# Nanobody substitutions at the surface of a Vibrio 6-phospho-beta-glucosidase

The surface this nanobody covers combines a helical face, carrying both aliphatic and polar side chains, with a neighboring loop and short helix where acidic and hydrophobic residues lie side by side. It belongs to a Vibrio 6-phospho-beta-glucosidase, and the sequence shown may be a single domain of that protein.

Target sequence: MKMEHVYQLVDGIVFKGKLQKQVTLHPIDSVSYDLVEQLVEEQLQHIQNQADVVLVNDSHLQGLKGYMLLNESAASSISKIGDENVDLMFFDLCQLKISAQDWNVILTANLAIAEYYANQAAMLA

Starting nanobody: QLQLVESGGGLVQAGGSMRLSCAASRNIDNFVSGWHRQAPGKQRELVAKIYRTISSYADSVKGRFTISRDNTKNTVYLQMNSLKVEDTAVYYCAAHDRVTLEKYWGQGTQVTVSS

Here is the predicted structure of the unmutated complex.
């Protein structure tokens, strides 16, 4: 059973004509995470195809992949902006003009939620 | 505004196959689409998602179900093979518009798998 994890934003997000200062997150499900992982791999391949010949080694690519997965999974964990149900990918968030501080709130919340449910799963073993 | 209409549900024997369709009232090329299901007394669960050429599946249906879409018909499909009694549920089509950030749902279609 999923719990709703409600967080207050500092600056807020303008969404559907209102300034929303509350978001609801849920733990990302395995279906959504697998899609996010495939999306990130496609984006990395696109970046690599556009890069200069000087670029990017395997260690850098793995670091970038980790960063992209973190952002995409956090976006996908948002279930509501204010009272409005959403289903987001990170690149969709560019339209919302979320502040860096508020994005850090969401990233931190997603990591805490992931840790909470990982601990619950370990306890059920 | 987008309308989603599911079809193709019904009664099928275990081991059988069935294809669900989700017809959209307009182009959904930029949408993230998916199928959810809800069995009696259970929470609604995400079964499969598709975006462009990438797709993903719940562990309980991997290898048996395939999500696909036909952009010329604005339709998303769920091909269900090797059906089991536990696949019995109301199946809902969902689509998320990446431009407006709105999410849309169909009204659902019943799938009943008998032993």
């Amino acid at each position: 059973m999923k719990m709703e994890h409600v967080y207050q934003l500092v600056d807020g997000i303008v969404f559907k004509g209102k300034l929303q200062k509350q978001v609801t997150l849920h733990p990302i499900d395995s279906v959504s995470y697998d899609l996010v992982e495939q999306l990130v791999e496609e984006q990395l391949q696109h970046i690599q195809n556009q890069a200069d010949v000087v670029l990017v080694n395997d260690s850098h690519l793995q670091g970038l992949k980790g960063y992209m997965l973190l952002n995409e999974s956090a976006a996908s964990s948002i279930s509501k902006i204010g009272d409005e149900n959403v289903d987001l990918m990170f690149f969709d968030l560019c339209q919302l003009k979320i502040s860096a501080q508020d994005w850090n709130v969401i990233l931190t919340a997603n990591l805490a939620i992931a840790e909470y449910y990982a601990n619950q799963a370990a306890m059920l073993a | 505004q987008l309308q989603l209409v599911e079809s193709g549900g019904g009664l099928v024997q275990a081991g059988g196959s069935m294809r669900l369709s989700c017809a959209a009232s307009r182009n959904i090329d930029n949408f993230v689409s998916g199928w959810h299901r809800q069995a009696p007394g259970k929470q609604r669960e995400l079964v499969a998602k598709i975006y462009r050429t990438i797709s993903s599946y719940a562990d309980s249906v991997k290898g048996r179900f395939t999500i696909s879409r036909d952009n010329t018909k604005n339709t998303v499909y769920l091909q269900m093979n090797s059906l089991k009694v536990e696949d019995t549920a109301v199946y809902y089509c969902a689509a998320h518009d990446r431009v407006t950030l709105e999410k849309y749902w169909g009204q659902g279609t019943q799938v009943t798998v008998s032993s």

All structures and binding effects described here are computed, and nothing has been measured. Residues are numbered sequentially along each chain, without an antibody numbering scheme. Each trial is made from, and compared with, the parent sequence, meaning the best design up to that point. Substituted residues always belong to the binder.

## Trial 1: serine 56 to asparagine, valine 99 to leucine

Ser56 in CDR2 hydrogen-bonds to the backbone of target Val31 and nestles among Val31, Asp34 and Leu35. Val99 in CDR3 only grazes target Gln95. With asparagine and leucine in their places, the modelled interaction gets much weaker, and no reliable binding arrangement emerges. Asparagine may be too large for the serine's niche, though the two effects cannot be separated.

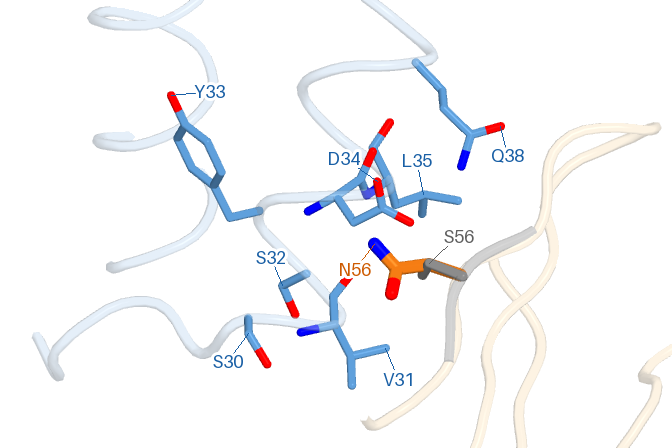
Serine 56 to asparagine, overlaid on the parent pose near target Val31, Asp34 and Leu35, with the old side chain gray, the new one orange and target residues blue. Only one of the repeated predictions is pictured each time, with dashes for its possible hydrogen bonds; a bond that most other predictions lack is treated as absent in the text.

## Trial 2: histidine 96 to arginine, leucine 101 to lysine

In CDR3, His96 rests on target Asp87 and hydrogen-bonds to its backbone, while Leu101 sits among target Phe15, Leu88, Asp92 and Leu96. Introducing the two basic residues is predicted to be severely damaging. The nanobody can no longer be placed with confidence. One plausible cost is stripping water from a charged lysine in a largely hydrophobic patch.

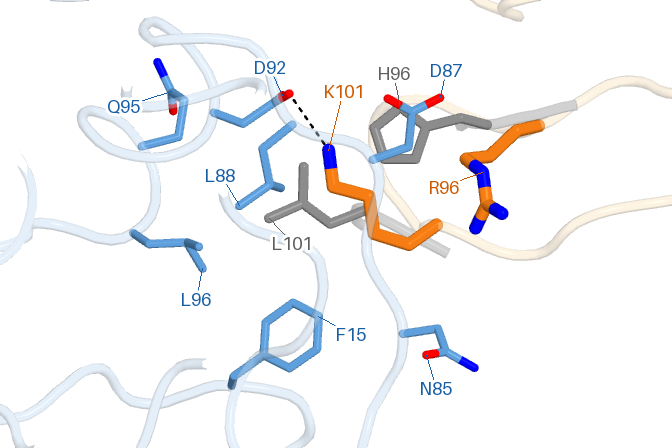
Histidine 96 to arginine and leucine 101 to lysine, with target Phe15, Asp87, Leu88 and Leu96.

## Trial 3: isoleucine 54 to leucine, histidine 96 to asparagine

Ile54 in CDR2 lies against target Leu35, Gln38 and Leu39, and His96 bonds to the backbone of target Asp87. The change to leucine and asparagine is computed to be favorable, and both enter the parent sequence.

Leu54 keeps target Gln38 and Leu39 but leaves Leu35. Asn96 touches target Asp87 without the hydrogen bond, and binder Arg98 loses a backbone hydrogen bond to target Gln95. These losses do not explain the gain.

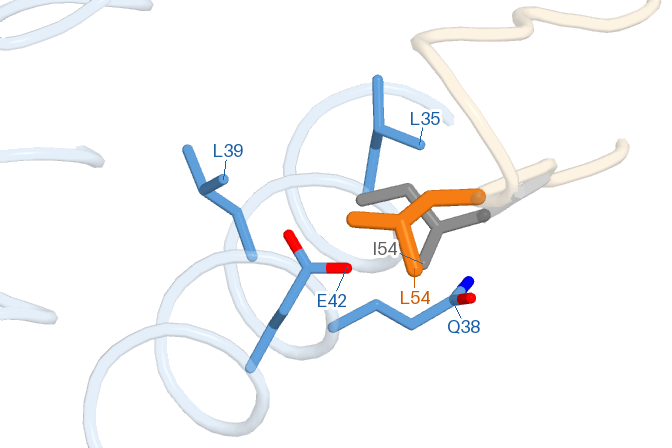
Isoleucine 54 to leucine beside target Leu35, Gln38 and Leu39.

## Trial 4: lysine 49 to tyrosine, tyrosine 51 to methionine

Lys49 in CDR2 forms a salt bridge with target Asp87, hydrogen-bonds to Ser32 and leans on Leu35. Its neighbor Tyr51 contacts target Leu39 and Met89. This pair of substitutions is predicted to destabilize the complex greatly, leaving no dependable pose. Losing the lysine probably matters because it links the target's helix and loop, although removing the ring at 51 may also contribute.

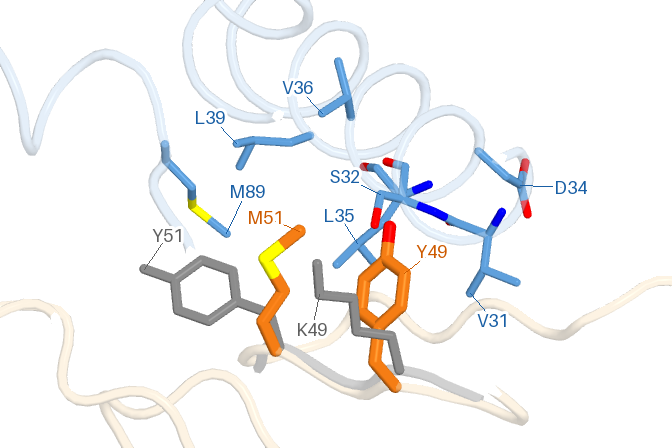
Lysine 49 to tyrosine and tyrosine 51 to methionine, overlaid on the parent pose near target Ser32, Leu35, Leu39 and Met89.

## Trial 5: valine 32 to threonine, lysine 49 to aspartate

Val32 in CDR1 makes only glancing contact with target Met89, whereas Lys49 pairs with target Asp87. Threonine and aspartate here are computed to be highly unfavorable. The binding geometry becomes uncertain, but a likely cause is that aspartate turns the attraction to target Asp87 into repulsion.

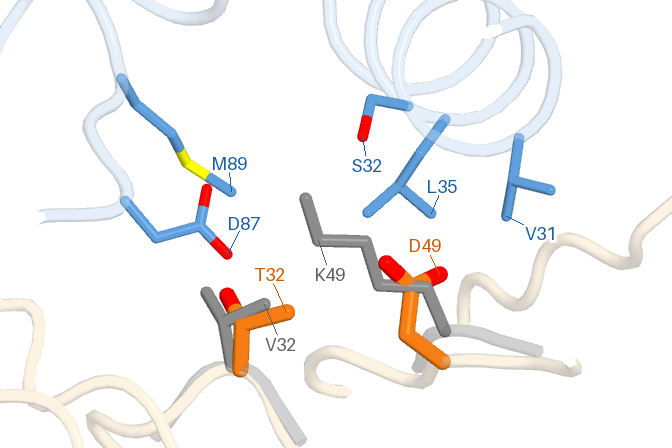
Valine 32 to threonine and lysine 49 to aspartate, overlaid on the parent pose near target Ser32, Asp87 and Met89.

## Trial 6: arginine 98 to lysine, glutamate 102 to aspartate

Both CDR3 substitutions preserve charge. Arg98 lies against target Met89 and forms a salt bridge with Asp92, and Glu102 pairs with target Lys16. The modelled interaction gets stronger, so both are carried forward.

Both salt bridges survive. Lys98 trades the contact with target Met89 for a hydrogen bond to the Asp87 backbone, and binder Thr100 gains a backbone hydrogen bond to target Lys16. The shorter side chains may let CDR3 settle closer, but neither can be credited alone.

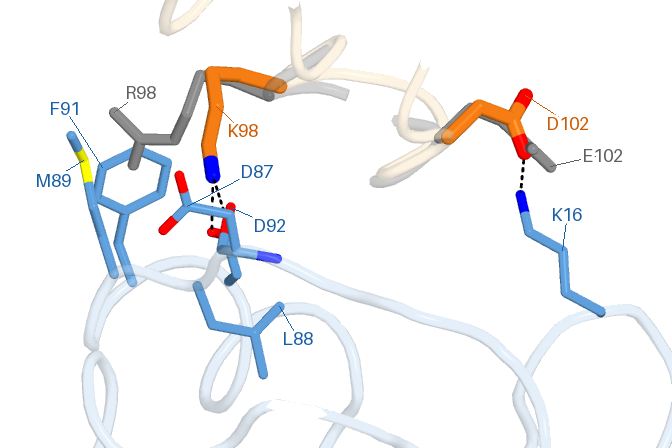
Arginine 98 to lysine and glutamate 102 to aspartate, with target Lys16, Asp87 and Asp92.

## Trial 7: leucine 54 to tryptophan, threonine 100 to aspartate

Leu54 rests on target Gln38 and Leu39, and Thr100 has its backbone hydrogen bond to target Lys16. Tryptophan and aspartate together are predicted to be very damaging.

Trp54 extends to target Glu42, while Asp100 makes no lasting contact. Binder Tyr51 moves from target Met89 to Phe90, and Lys98 also meets Phe90, losing its bonds to target Asp87 and Asp92. This suggests that the nanobody shifts, perhaps to accommodate the large ring.

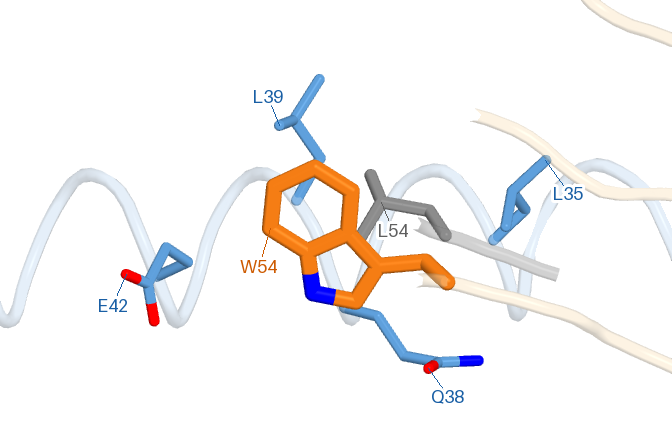
Leucine 54 to tryptophan beside target Gln38, Leu39 and Glu42.

## Trial 8: lysine 49 to glutamate, lysine 98 to valine

Lys49 pairs with the side chain of target Asp87, while Lys98 bonds to that residue's backbone and pairs with target Asp92. Replacing both lysines makes the modelled interaction far weaker, with no trustworthy pose. Neither replacement can form these salt bridges, and glutamate probably adds repulsion from the acidic loop.

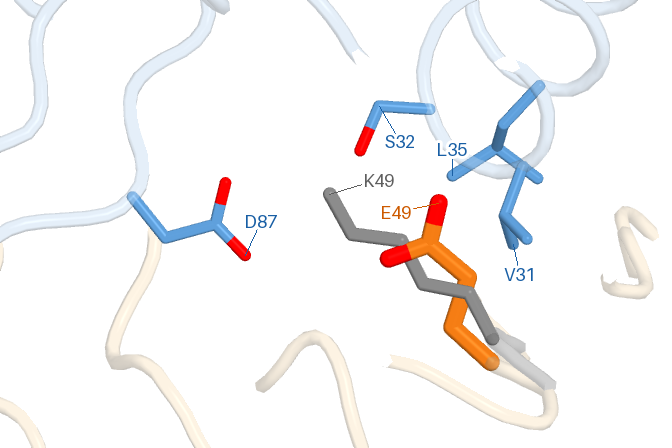
Lysine 49 to glutamate, overlaid on the parent pose near target Ser32, Leu35 and Asp87.

## Trial 9: leucine 54 to isoleucine, serine 56 to glutamate

Leu54, which touches target Gln38 and Leu39, reverts to its starting identity. Ser56, tucked against target Val31, Asp34 and Leu35, becomes acidic. The result is computed to be strongly unfavorable, and the nanobody's placement is unresolved. Since isoleucine fits in the starting complex, suspicion falls mainly on glutamate, which brings bulk and a like charge near target Asp34.

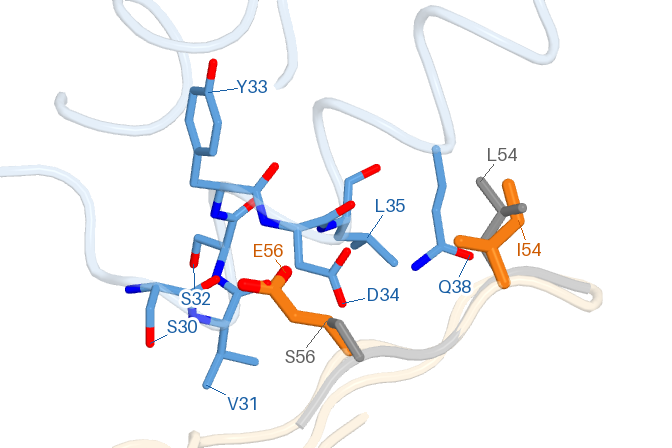
Leucine 54 to isoleucine and serine 56 to glutamate, overlaid on the parent pose near target Val31, Asp34, Leu35 and Gln38.

## Trial 10: leucine 54 to tryptophan, leucine 101 to isoleucine

Leu54 meets target Gln38 and Leu39, and Leu101 occupies the patch formed by target Phe15, Leu88, Asp92 and Leu96. Changing both leucines is predicted to destabilize the complex severely.

Trp54 again reaches target Glu42, and Ile101 exchanges target Asp92 and Leu96 for Val86 and Phe91. Binder Ser56 and Asn96 gain hydrogen bonds, but Tyr51 slides to target Phe90 and Lys98 loses its polar contacts. The resemblance to trial 7 points toward tryptophan, without clearing isoleucine.

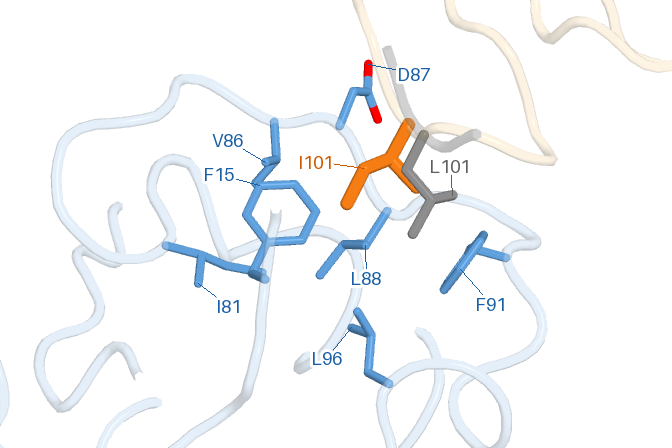
Leucine 101 to isoleucine among target Phe15, Val86, Leu88 and Phe91.

## Trial 11: leucine 54 to tryptophan, serine 56 to tyrosine

Two aromatic rings enter CDR2, where Leu54 contacts target Gln38 and Leu39 and Ser56 bonds to the backbone of target Val31. The modelled interaction weakens sharply. No convincing pose remains, plausibly because this closely fitted part of the helical face lacks room for the rings.

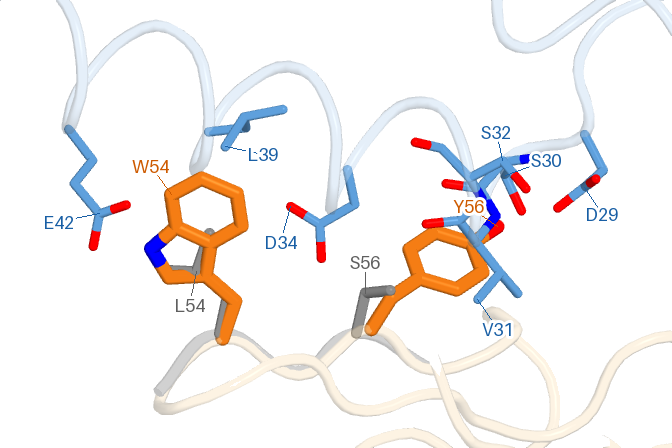
Leucine 54 to tryptophan and serine 56 to tyrosine, overlaid on the parent pose near target Val31, Asp34, Leu39 and Glu42.

## Trial 12: valine 32 to arginine, serine 55 to threonine

Val32 just brushes target Asp87 and Met89, and Ser55 in CDR2 makes a backbone hydrogen bond to target Gln38. Arginine with threonine is computed to be unfavorable.

Thr55 keeps the backbone bond, and Ser56 gains a hydrogen bond to target Asp34. Arg32 lies on target Met89, bonds to the Asp87 backbone and pairs with Asp92, while binder Lys98 loses those same polar contacts. The arginine appears to displace the lysine, so its new bonds only replace existing ones.

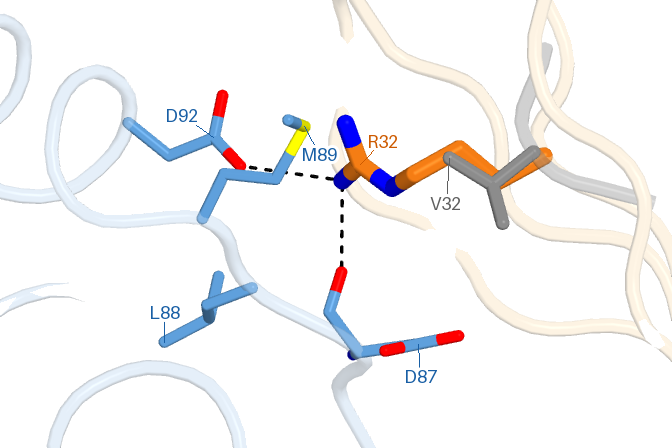
Valine 32 to arginine near target Asp87, Met89 and Asp92.

## Trial 13: threonine 53 to isoleucine, threonine 100 to isoleucine

In the parent sequence, Thr53 of CDR2 scarcely reaches target Glu42, and Thr100 bonds through its backbone to target Lys16. The two isoleucines are predicted to be highly damaging. Both contacts persist, although binder Lys98 loses its hydrogen bond to target Asp87. So small a change in contacts does not readily explain so large a setback.

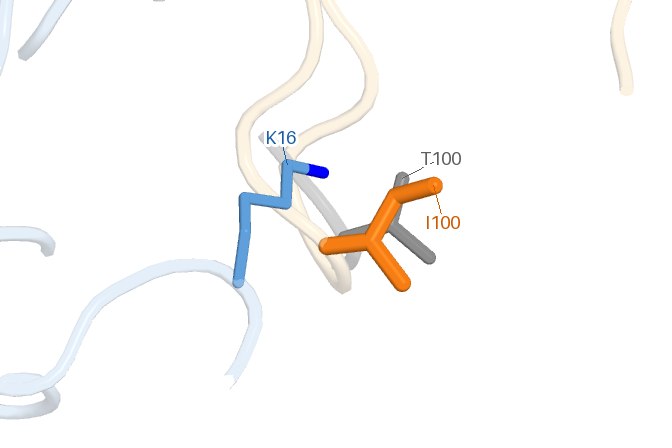
Threonine 100 to isoleucine beside target Lys16.

## Trial 14: threonine 100 to serine, leucine 101 to methionine

Thr100 holds target Lys16 through a backbone bond, and Leu101 contacts target Phe15, Leu88, Asp92 and Leu96. With serine and methionine, the modelled interaction gets weaker.

Ser100 has no stable partner, and Met101 stays in the patch but swaps target Asp92 for Phe91. Binder Lys98 loses its bonds to target Asp87 and Asp92. CDR3 seems to rearrange, at a cost that gains elsewhere, including a salt bridge from Lys103 to target Asp87, do not repay.

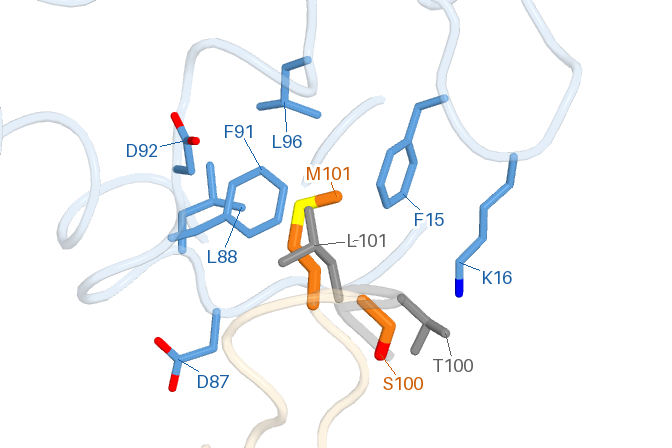
Threonine 100 to serine and leucine 101 to methionine, with target Phe15, Lys16, Leu88 and Phe91.

## Trial 15: threonine 53 to tyrosine, leucine 101 to lysine

Thr53 has only marginal contact with target Glu42, whereas Leu101 is seated against target Phe15, Leu88, Asp92 and Leu96. Tyrosine and lysine are predicted to destabilize the complex greatly, and no clear binding mode is found. The same happens with Lys101 in trial 2, supporting the inference that this patch rejects a positive charge.

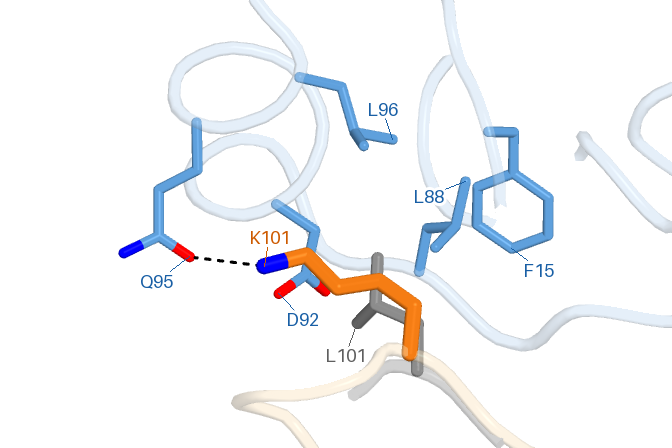
Leucine 101 to lysine among target Phe15, Leu88, Asp92 and Leu96.

## Trial 16: valine 32 to leucine, lysine 103 to tyrosine

Val32 skims target Asp87 and Met89, and Lys103 in CDR3 lightly touches target Asn85, Val86 and Asp87. Leucine and tyrosine are predicted to be advantageous, and both join the parent sequence.

Each new side chain packs against the residues its predecessor only grazed, and binder Lys49 adds contact with target Val31. The longer aliphatic chain and the flat ring probably fill spare space around the target loop without displacing binder Lys98. Their separate contributions are unknown.

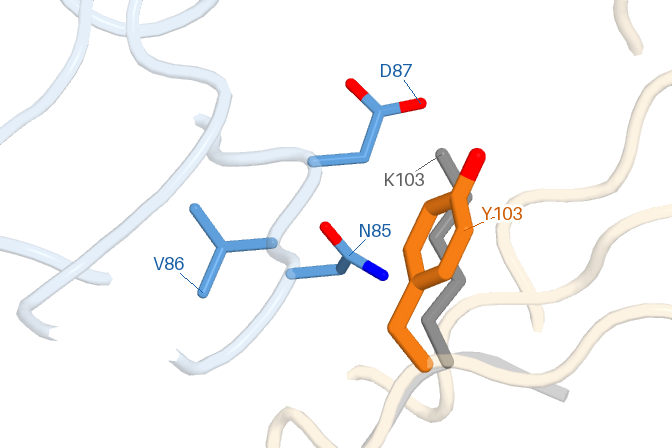
Lysine 103 to tyrosine along target Asn85, Val86 and Asp87.

## Trial 17: serine 56 to alanine, asparagine 96 to aspartate

Ser56 hydrogen-bonds to target Val31 and fits against it, Asp34 and Leu35, while Asn96 rests on target Asp87. Alanine and aspartate are predicted to be tolerated, with essentially no change, so the parent sequence is retained.

Ala56 preserves the packing without the hydrogen bond. Asp96 gains a bond to the backbone of target Asp87, and binder Lys49 loses contact with target Val31. Small size may matter more than the hydroxyl at 56, although the two substitutions could offset each other.

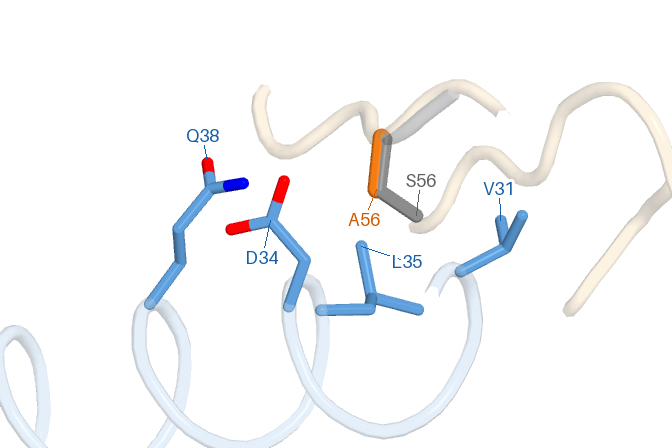
Serine 56 to alanine against target Val31, Asp34 and Leu35.

## The resulting design

The best design comes from trial 16, and its predicted interaction is far stronger than that of the starting nanobody. It carries Leu32, Leu54, Asn96, Lys98, Asp102 and Tyr103. Its confidently modelled interface also includes framework contacts, with Gln43 on target Lys2 and Leu46 on target Val31.

Final sequence: QLQLVESGGGLVQAGGSMRLSCAASRNIDNFLSGWHRQAPGKQRELVAKIYRTLSSYADSVKGRFTISRDNTKNTVYLQMNSLKVEDTAVYYCAANDKVTLDYYWGQGTQVTVSS

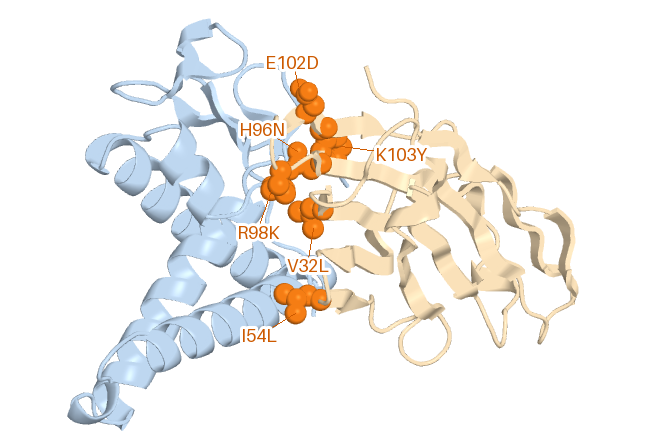
The final complex, with the target pale blue, the binder pale orange and side chains that differ from the start as orange spheres.

## What the predictions favor on this target

Because substitutions come in pairs, preferences at single positions are inferences. The predictions favor lysines at binder positions 49 and 98, facing target Asp87 and Asp92. Once Lys98 is present, every poorer variant with a defined pose loses its hydrogen bond to the target Asp87 backbone. Binder Thr100 and Asp102 suit target Lys16.

For packing, they favor leucine at 101 against target Phe15 and Leu96, a medium aliphatic residue at 54, and serine or alanine at 56 against the helix. Binder Leu32, Tyr51 and Tyr103 cover the target loop between Asn85 and Met89.

They disfavor acidic or aromatic replacements for binder Lys49, tryptophan at 54, larger residues at 56, lysine at 101 and a competing arginine at 32. Even conservative changes at 101 appear only in poorer designs. Added contact is expected to help most where it fills a loosely covered spot and leaves the lysines' bonds intact.